The site on this target is a greasy ridge set among acids. One helix of the target offers Leu12, Leu14, Phe15, Val18 and Met19, with Ala11 at its start, while Asp16, Glu22 and Asp23 lie along the same stretch. Two nearby loops add Asp31 and Ile33. A binder therefore has to bury hydrophobic surface and answer negative charge within a few ångströms, and a side chain that suits one neighbour may offend the next. The target is a two-component response regulator from Erythrobacteraceae, a member of a family of bacterial signalling proteins. Everything said here about structure and binding comes from computational prediction; none of it has been measured.

Target sequence: MKRIMVVDDEALVLFDLVMTVEDLGYEVFCDSISVPDALECLGDDCPDAALLDIDVGGTLVWPLARVLKERGCPIAFVSANGAHQELKGEFADAGFIDKPASSDQIGMTLERLLGTAQVEPQAIAARA

The binder is a 68-residue minibinder that meets the site with two helices joined by a loop. Helix 1 supplies contacts from Arg14 to Ile26, and helix 2 from Gln40 to Lys51. This design is the first parent, and each step below is compared with the parent of the moment.

Starting binder sequence: SKKSRRRFWRTARRYERLRKRFEKLIFDDPELREEEKEEQMMQLEIKIEIKLAKLEERFRRRARRKRR

The predicted pose of the binder on its target:
């Protein structure tokens, strides 16, 4: 089962994301409302993908995102603000979902992050 | 049916575990005042009630079909 890290400083938004990820059939690995909490929960581990808010309670998510990228974890940002320069450079290959995020957008994004190298053959056949 | 009832209860238990985790998350948040914590707890409950209502509706629809 794929493990998805989820970070957002608003508990109710985080809850909606966690419920959506679990309803899609993934496991939530670390759900956190702060970057320090997320880093502590992450430890030396590497989830299969991460959904990250960019402005997490007044702290930008970049330190966590850099650790995840260094470990090869694919990232999508879920944010109301897509104007950050890092999205055009350092994280140009990361996914991006405008808030409010729909279940369909989350599902399609996670399939893309996990699916091209990690998707089972039967998921590919279902698309055909 | 027994399979439908087991799926219902398994999912309901999952929602209850999530509720407990997020209640603790809200309660422990040092940036929230008591009034804000109460508001978020109420909204969390509403979200869970909506999910349970949808789950119950699916269970009821399956039970109606089996009655025929």
């Amino acid at each position: 089962m794929k493990r998805i890290m989820v970070v957002d400083d608003e508990a109710l938004v985080l809850f909606d994301l966690v419920m959506t990820v679990e309803d899609l059939g993934y496991e939530v690995f670390c759900d956190s409302i702060s970057v320090p909490d997320a880093l502590e929960c992450l430890g030396d581990d590497c989830p299969d993908a991460a959904l990250l808010d960019i402005d997490v309670g007044g702290t930008l998510v970049w330190p966590l995102a850099r650790v995840l990228k260094e470990r090869g974890c694919p990232i999508a940002f879920v944010s109301a603000n897509g104007a950050h320069q890092e999205l055009k450079g350092e994280f140009a290959d990361a996914g991006f979902i405008d808030k409010p995020a729909s279940s369909d957008q989350i599902g399609m994004t996670l399939e893309r992050l996990l699916g091209t190298a990690q998707v089972e053959p039967q998921a590919i056949a279902a698309r055909a | 049916s027994k399979k439908s009832r087991r799926r219902f209860w398994r999912t309901a238990r999952r929602y209850e575990r999530l509720r407990k985790r997020f209640e603790k998350l809200i309660f422990d948040d040092p940036e929230l005042r008591e009034e804000e914590k109460e508001e978020q707890m109420m909204q969390l409950e509403i979200k869970i009630e909506i999910k349970l209502a949808k789950l119950e509706e699916r269970f009821r629809r399956r039970a109606r079909r089996k009655r025929r």

The first step combines two mutations, Leu25 to Tyr and Gln40 to Trp. In the parent, Leu25 on helix 1 lies against the target's Ile33, and Gln40 on helix 2 lies against Leu12. The double mutant is a poorer predicted binder, so the parent stays. Tyr25 keeps its contact with Ile33, but Trp40 only grazes Leu12. Elsewhere, binder Tyr15 gains a hydrogen bond to Asp23 and Leu18 reaches Phe15, without rescuing the design. Trp is much larger than Gln and may simply fit badly beside Leu12, though the pair leaves the blame shared.

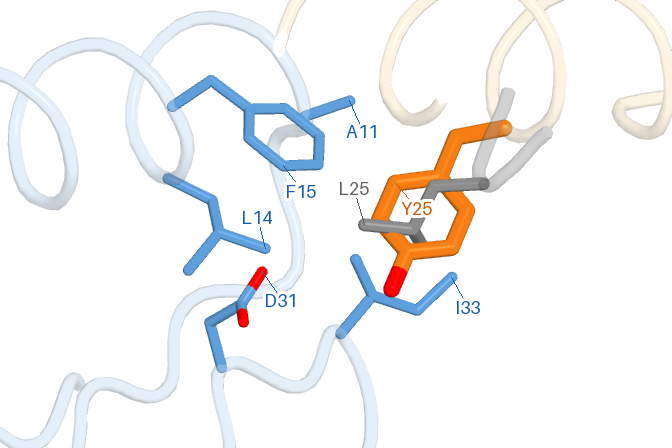
Close-up of Leu25 to Tyr near target residues Ala11, Leu14, Phe15, Asp31 and Ile33, with the old side chain gray, the new one orange and the target's residues blue. The close-ups each come from a single predicted structure, whose polar contacts are dashed; the text follows the consensus of the predictions, so the two can differ.

The next step makes four mutations: Tyr15 to Ala, Phe22 to Gln, Gln43 to Arg and Lys47 to Gln. Tyr15 covers the target's Met19; Phe22 sits among Leu14, Phe15 and Val18; Gln43 touches Leu12; and Lys47 rests on Leu12 and Phe15 while forming a salt bridge with Asp16. The combined effect is predicted to be severely damaging, and the parent is kept. The model no longer places the binder with any confidence, so there are no new contacts to read. Two aromatic side chains are gone from a hydrophobic surface, which is a plausible cause, but four simultaneous changes cannot be ranked.

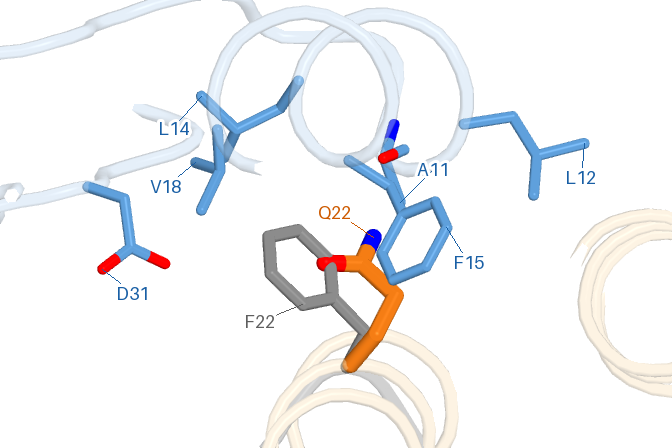
Close-up of Phe22 to Gln, with the variant laid onto the earlier design's pose, near target residues Ala11, Leu12, Leu14, Phe15, Val18 and Asp31.

Now Arg14 becomes Glu and Phe22 becomes Tyr. Arg14 makes salt bridges with the target's Glu22 and Asp23, and Phe22 fills the space by Leu14, Phe15 and Val18. The pair is predicted to be tolerated, level with the parent, which remains in place. Glu14 has no lasting contact with the target. Tyr22 lies against Ala11, Leu14 and Phe15 and adds a hydrogen bond to Asp31, though it leaves Val18. The new polar contact may offset the lost charge pairing, but the two effects are not separated.

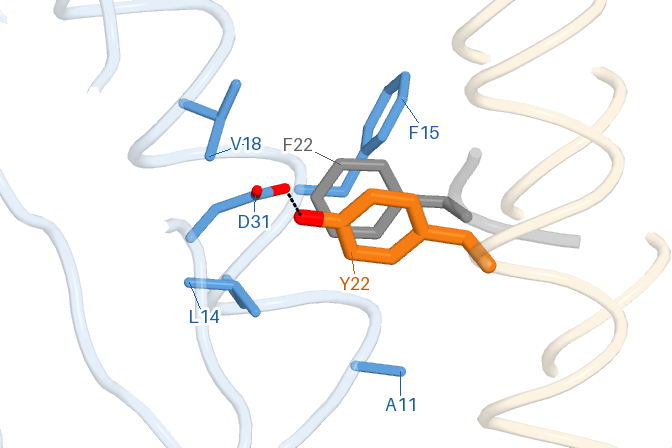
Close-up of Phe22 to Tyr near target residues Ala11, Leu14, Phe15, Val18 and Asp31.

Two positions on helix 1 change together in this step: Phe22 to Leu and Ile26 to Leu. Phe22 has the contacts just described, and Ile26 rests on Ala11. The predicted effect is strongly negative, and the parent carries on unchanged. No reliable placement of the binder survives. Leu is smaller than Phe and has no aromatic ring, so it may fill the space near Phe15 poorly; whether the subtler change at position 26 also hurts is unknown.

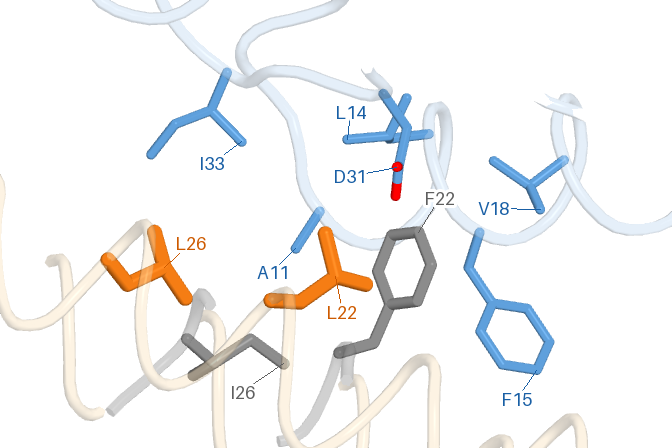
Close-up of Phe22 to Leu and Ile26 to Leu near target residues Ala11, Leu14, Phe15, Val18, Asp31 and Ile33.

Tyr22 is tried again, this time beside Leu18 to Phe. Leu18 leans on the target's Glu22, and Phe22 still sits against Leu14, Phe15 and Val18. This combination is expected to be a weaker binder than the parent, which is retained. Yet the contacts look generous: Phe18 touches Met19 as well as Glu22, Tyr22 again reaches Ala11, Leu14 and Phe15 with a hydrogen bond to Asp31, and Arg21 adds a hydrogen bond to the backbone of Asp31. The contacts do not explain the drop. One possibility is that a large nonpolar ring is a poor partner for charged Glu22.

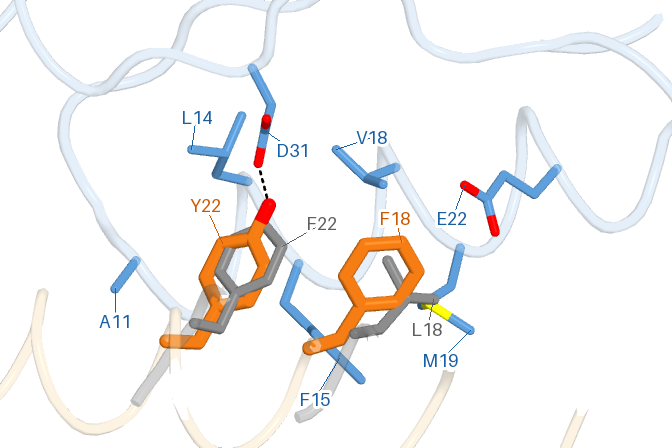
Close-up of Leu18 to Phe and Phe22 to Tyr near target residues Ala11, Leu14, Phe15, Val18, Met19, Glu22 and Asp31.

Position 18 changes once more, now Leu18 to Asn, together with Leu25 to Phe. In the parent, Leu18 leans on Glu22 and Leu25 on Ile33. The pair is predicted to be advantageous, and both mutations are carried into a new parent. Asn18 hydrogen-bonds to Glu22 and rests against Met19, while Phe25 stays on Ile33. A polar side chain probably suits the neighbourhood of Glu22 better than Leu does, although this step cannot say how much Phe25 contributes.

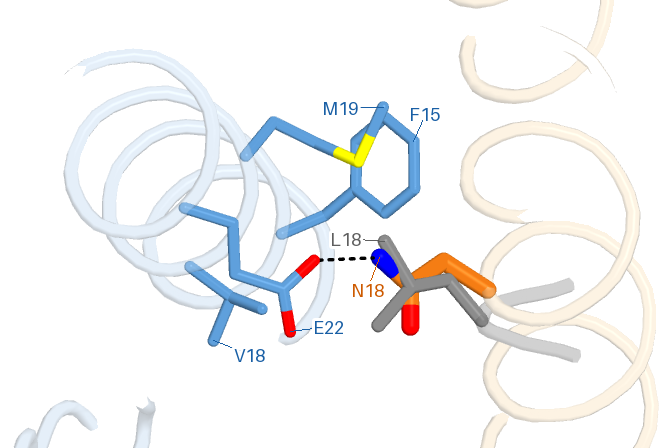
Close-up of Leu18 to Asn near target residues Phe15, Val18, Met19 and Glu22.

From this parent, Phe25 goes to Val and Lys47 to Phe. Phe25 lies on Ile33; Lys47 touches Leu12, Phe15 and Asp16, and pairs its charge with Asp16. The result is a poorer predicted binder, and neither mutation is kept. Val25 still meets Ile33, and Phe47 still meets Phe15 and Asp16, but the salt bridge and the Leu12 contact are gone. Asn18 picks up Phe15 as Ile48 lets go of it. A bulky, uncharged ring may sit badly next to Asp16, though Val25 could equally share the cost.

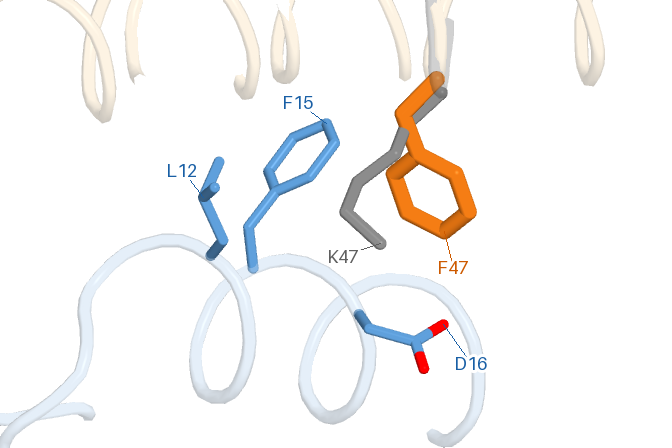
Close-up of Lys47 to Phe near target residues Leu12, Phe15 and Asp16.

Two Trp residues come next, Ile26 to Trp and Asp29 to Trp. Ile26, near the end of helix 1, makes only slight contact with Ala11 and Leu12, and Asp29 in the loop has no settled partner on the target. The predicted effect is heavily negative, so the parent stands. The binder's placement is no longer trustworthy in the model. Sheer size is the likeliest objection, since both replacements are far larger than the residues they displace, but the pair does not show which one matters.

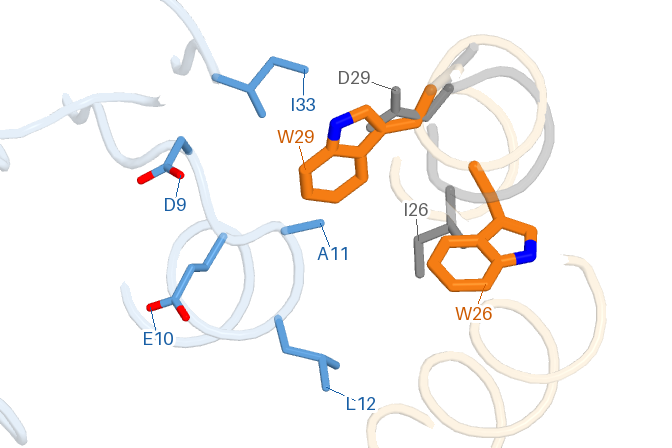
Close-up of Ile26 to Trp and Asp29 to Trp near target residues Asp9, Glu10, Ala11, Leu12 and Ile33.

Here the mutations are Arg14 to Tyr on helix 1 and Leu44 to Tyr on helix 2. Arg14 lies along Glu22 and forms salt bridges with Glu22 and Asp23; Leu44 presses on Phe15. Together they are predicted to be very damaging, and the parent is unchanged. Again no dependable pose remains. Losing the charge at position 14 was tolerated earlier, in company with Tyr22, so the bulkier, more polar Tyr44 against Phe15 is a reasonable suspect, but not a proven one.

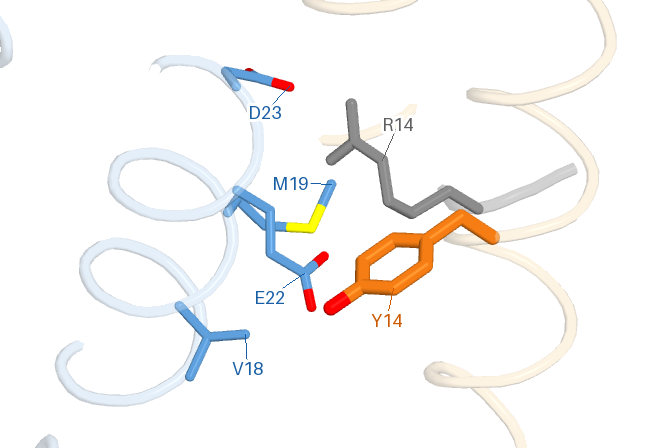
Close-up of Arg14 to Tyr, with the variant laid onto the earlier design's pose, near target residues Val18, Met19, Glu22 and Asp23.

Four mutations follow: Phe22 to Ile, Ile26 to Val, Gln43 to Glu and Ile48 to Leu. Phe22 rests on Leu14 and Phe15, Ile26 grazes Ala11 and Leu12, Gln43 touches Leu12, and Ile48 touches Phe15. This set is expected to make a much weaker binder, and the parent continues. The model loses its confident placement once more. Ile22 lacks the aromatic ring, as Leu22 and Gln22 did in earlier failures, while Tyr22 kept the binder in place. That pattern suggests the ring matters, without clearing the other three changes.

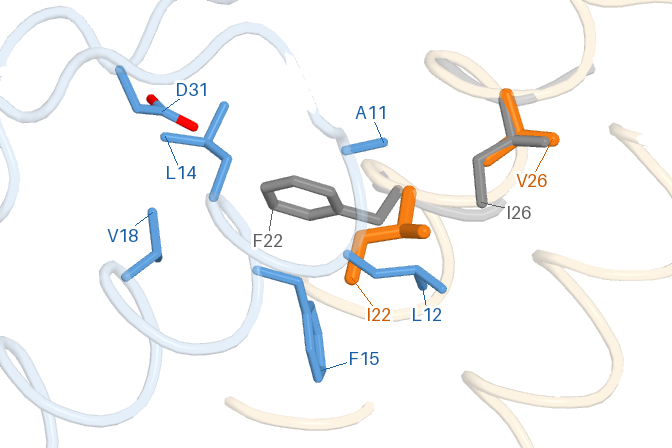
Close-up of Phe22 to Ile and Ile26 to Val, with the variant laid onto the earlier design's pose, near target residues Ala11, Leu12, Leu14, Phe15, Val18 and Asp31.

Another set of four: Asp29 to Gln, Met41 to Ile, Glu45 to Asp and Lys51 to Arg. Only Lys51 has settled contacts beforehand, lying against Met19 and pairing with Asp23. The set is a better predicted binder than the parent, and all four mutations are carried forward. Arg51 keeps Met19 and Asp23, adds a salt bridge with Asp16, and hydrogen-bonds to Thr20 and to the backbone of Asp16. Gln29 grazes Ala11 and Ile33, positions 41 and 45 remain without target contacts, and Asn18 lets go of Met19. Arg can form more hydrogen bonds than Lys, which suits this acidic corner, but its share of the gain is not isolated.

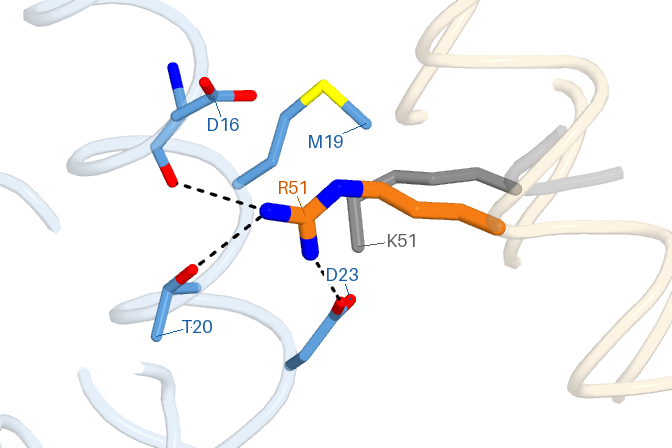
Close-up of Lys51 to Arg near target residues Asp16, Met19, Thr20 and Asp23.

Attention moves to helix 2, with Gln40 to Asn and Lys47 to Met. Gln40 lies on Leu12; Lys47 touches Leu12, Phe15 and Asp16 and holds its salt bridge with Asp16. The predicted effect is neutral, so the parent is kept. Asn40 still meets Leu12. Met47 loses the salt bridge and Leu12 but gains Met19 while holding Phe15 and Asp16, and Ile26 drops its contact with Ala11. Flexible, nonpolar Met may repay in hydrophobic contact what it gives up in charge.

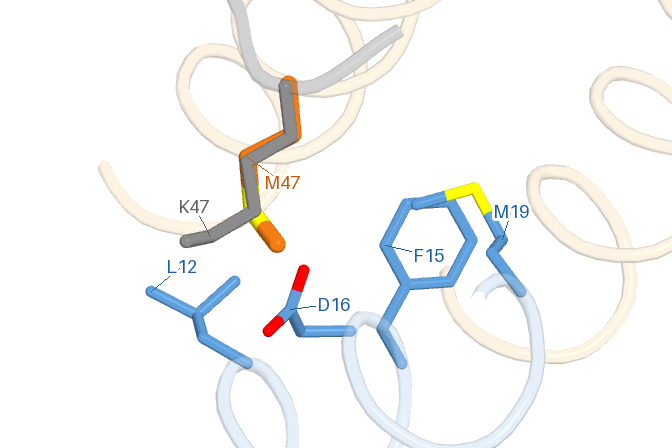
Close-up of Lys47 to Met near target residues Leu12, Phe15, Asp16 and Met19.

Phe22 to Tyr returns, now paired with Lys47 to Glu. Phe22 sits against Leu14, Phe15 and Val18, and Lys47 has the same contacts and salt bridge as before. The double mutant is a poorer predicted binder, and the parent holds. Tyr22 keeps Leu14 and Phe15, gains a hydrogen bond to Asp31 and loses Val18. Glu47 still touches Phe15 but places a negative charge close to Asp16. Repulsion between like charges is the natural inference, with some doubt left over for Tyr22.

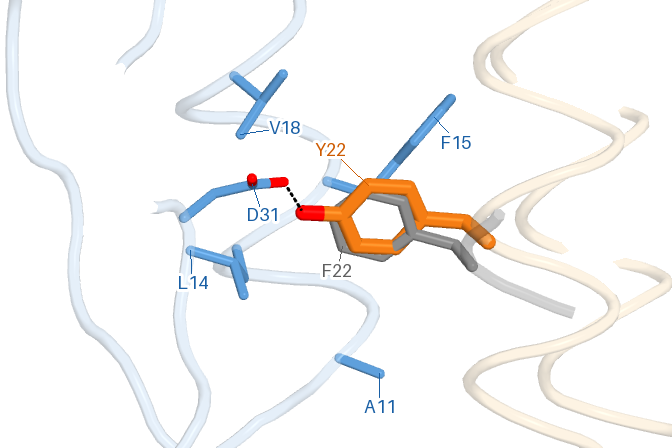
Close-up of Phe22 to Tyr near target residues Ala11, Leu14, Phe15, Val18 and Asp31.

This step takes Arg19 to Ile and Gln29 to Asn. Both parent residues make only light contact, Arg19 with Phe15 and Gln29 with Ala11 and Ile33. Even so, the pair is predicted to be badly damaging, and it is dropped. Ile19 still brushes Phe15, while Asn29, one carbon shorter than Gln, has no lasting contact. Tyr15 loses Asp23, Arg51 loses both its links to Asp16, and Asn18 regains Met19. These shifts seem too modest to account for so large a fall, which stays unexplained.

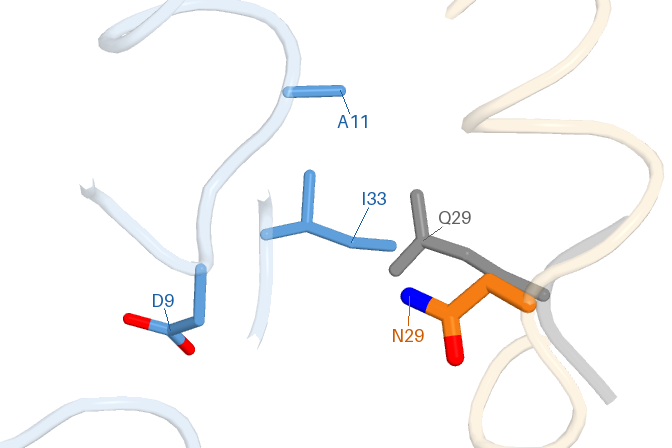
Close-up of Gln29 to Asn near target residues Asp9, Ala11 and Ile33.

Phe25 now changes to Leu, the residue the starting design had there, along with Ala63 to Met. In this parent Phe25 only skims Leu14 and Asp31, and Ala63, far along helix 2, touches nothing on the target. The pair is predicted to be advantageous, and both mutations enter a new parent. Leu25 settles on Ile33 and Asn18 recovers Met19. In exchange, Leu44 leaves Leu12 and Arg51 gives up its links to Asp16. Compact, nonpolar Leu probably matches Ile33 well in this setting; Met63 still has no target contact, so any contribution from it is unclear.

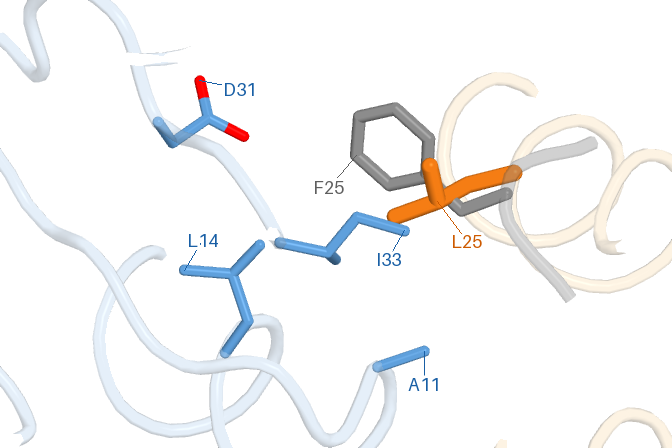
Close-up of Phe25 to Leu near target residues Ala11, Leu14, Asp31 and Ile33.

Two helix 1 residues away from the interface are mutated next, Arg5 to Tyr and Glu23 to Thr. Neither has a settled contact with the target. The change is predicted to be tolerated, with no real difference from the parent, which therefore stays. Tyr5 and Thr23 find no target partners either. With nothing touched before or after, a flat result is unsurprising.

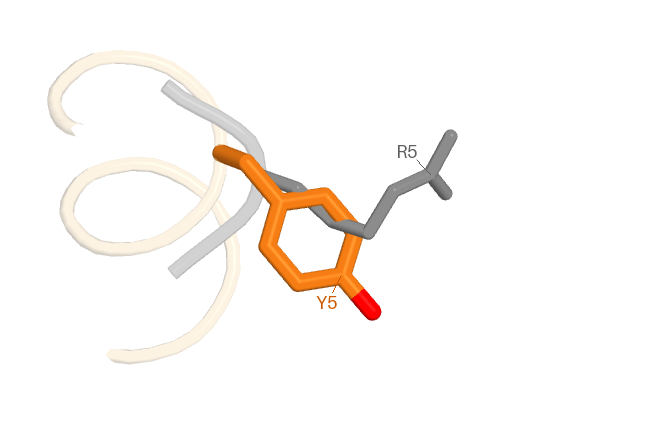
Close-up of Arg5 to Tyr, with the old binder laid onto the new pose and no target residue close enough to be drawn.

Phe27 to Leu is combined with another trial of Lys47 to Met. Phe27 has no settled target contact, whereas Lys47 rests on Leu12, Phe15 and Asp16 and pairs with Asp16. The outcome is predicted to match the parent, and the parent is kept. Leu27 stays clear of the target. Met47 holds Phe15 and Asp16 without the salt bridge; Leu44 picks up Leu12, Arg51 regains its salt bridge with Asp16, and Phe22 loses Val18. These small exchanges may cancel out, and Met again looks acceptable at position 47.

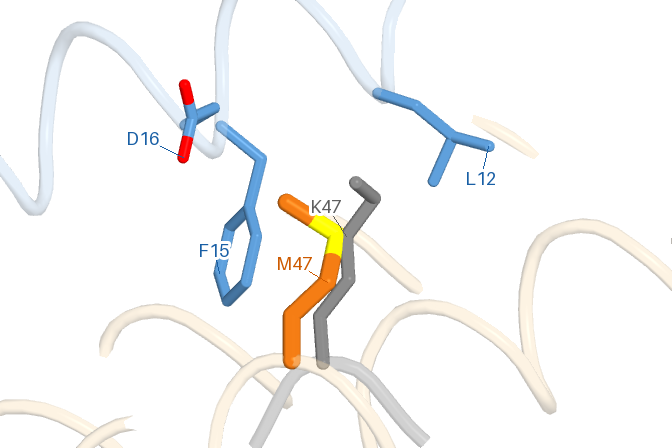
Close-up of Lys47 to Met near target residues Leu12, Phe15 and Asp16.

That is the last step, and the best design is the parent carrying Leu25 and Met63. It differs from the starting binder by Asn18, Gln29, Ile41, Asp45, Arg51 and Met63, and is predicted to be a far stronger binder than that start, with a confidently modelled interface.

Best binder sequence: SKKSRRRFWRTARRYERNRKRFEKLIFDQPELREEEKEEQIMQLDIKIEIRLAKLEERFRRRMRRKRR

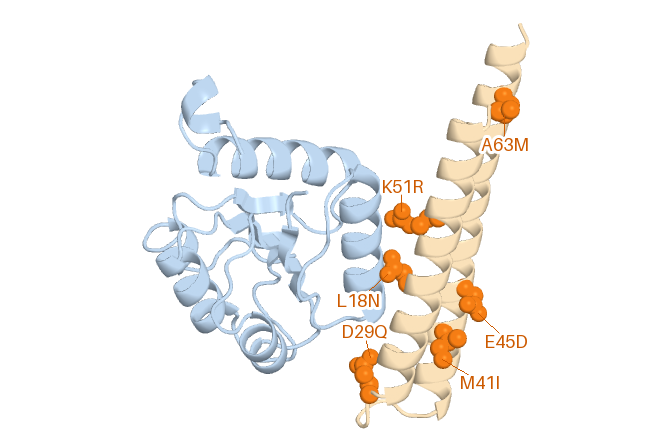
The whole final complex, with the target pale blue, the binder pale orange and the side chains that differ from the start shown as orange spheres.

What the predictions favor for this target is a hydrophobic core with polar and positive groups around it. At binder position 22, Phe against Leu14, Phe15 and Val18 is the safest choice. Tyr keeps the pose but never improves a combination, and every set with Leu, Ile or Gln there fails badly. Leu44 and Ile48 cover Phe15, and Ile26 sits by Ala11; replacements at these positions appear only in badly failing sets, so caution is wiser than certainty. Position 25 wants a nonpolar side chain for Ile33. Leu serves in the best design and Phe accompanied an earlier gain, while Tyr and Val appear in poorer pairs.

Around this core, Asn18 suits Glu22 and Met19, and Arg51 suits Asp23, Thr20 and Met19, though both arrived with other mutations. Arg14 complements Glu22 and Asp23, but its loss was tolerated once, so it seems helpful rather than indispensable. Position 47 accepts Lys or Met; Glu, close to Asp16, and bulky Phe are better avoided. At position 40, Gln or Asn is preferable to Trp, and in the loop Gln29 is a better bet than Asn or Trp. Residues that never touch the target, such as those at positions 5, 23 and 27, look free to vary, and the roles of Ile41, Asp45 and Met63 remain open.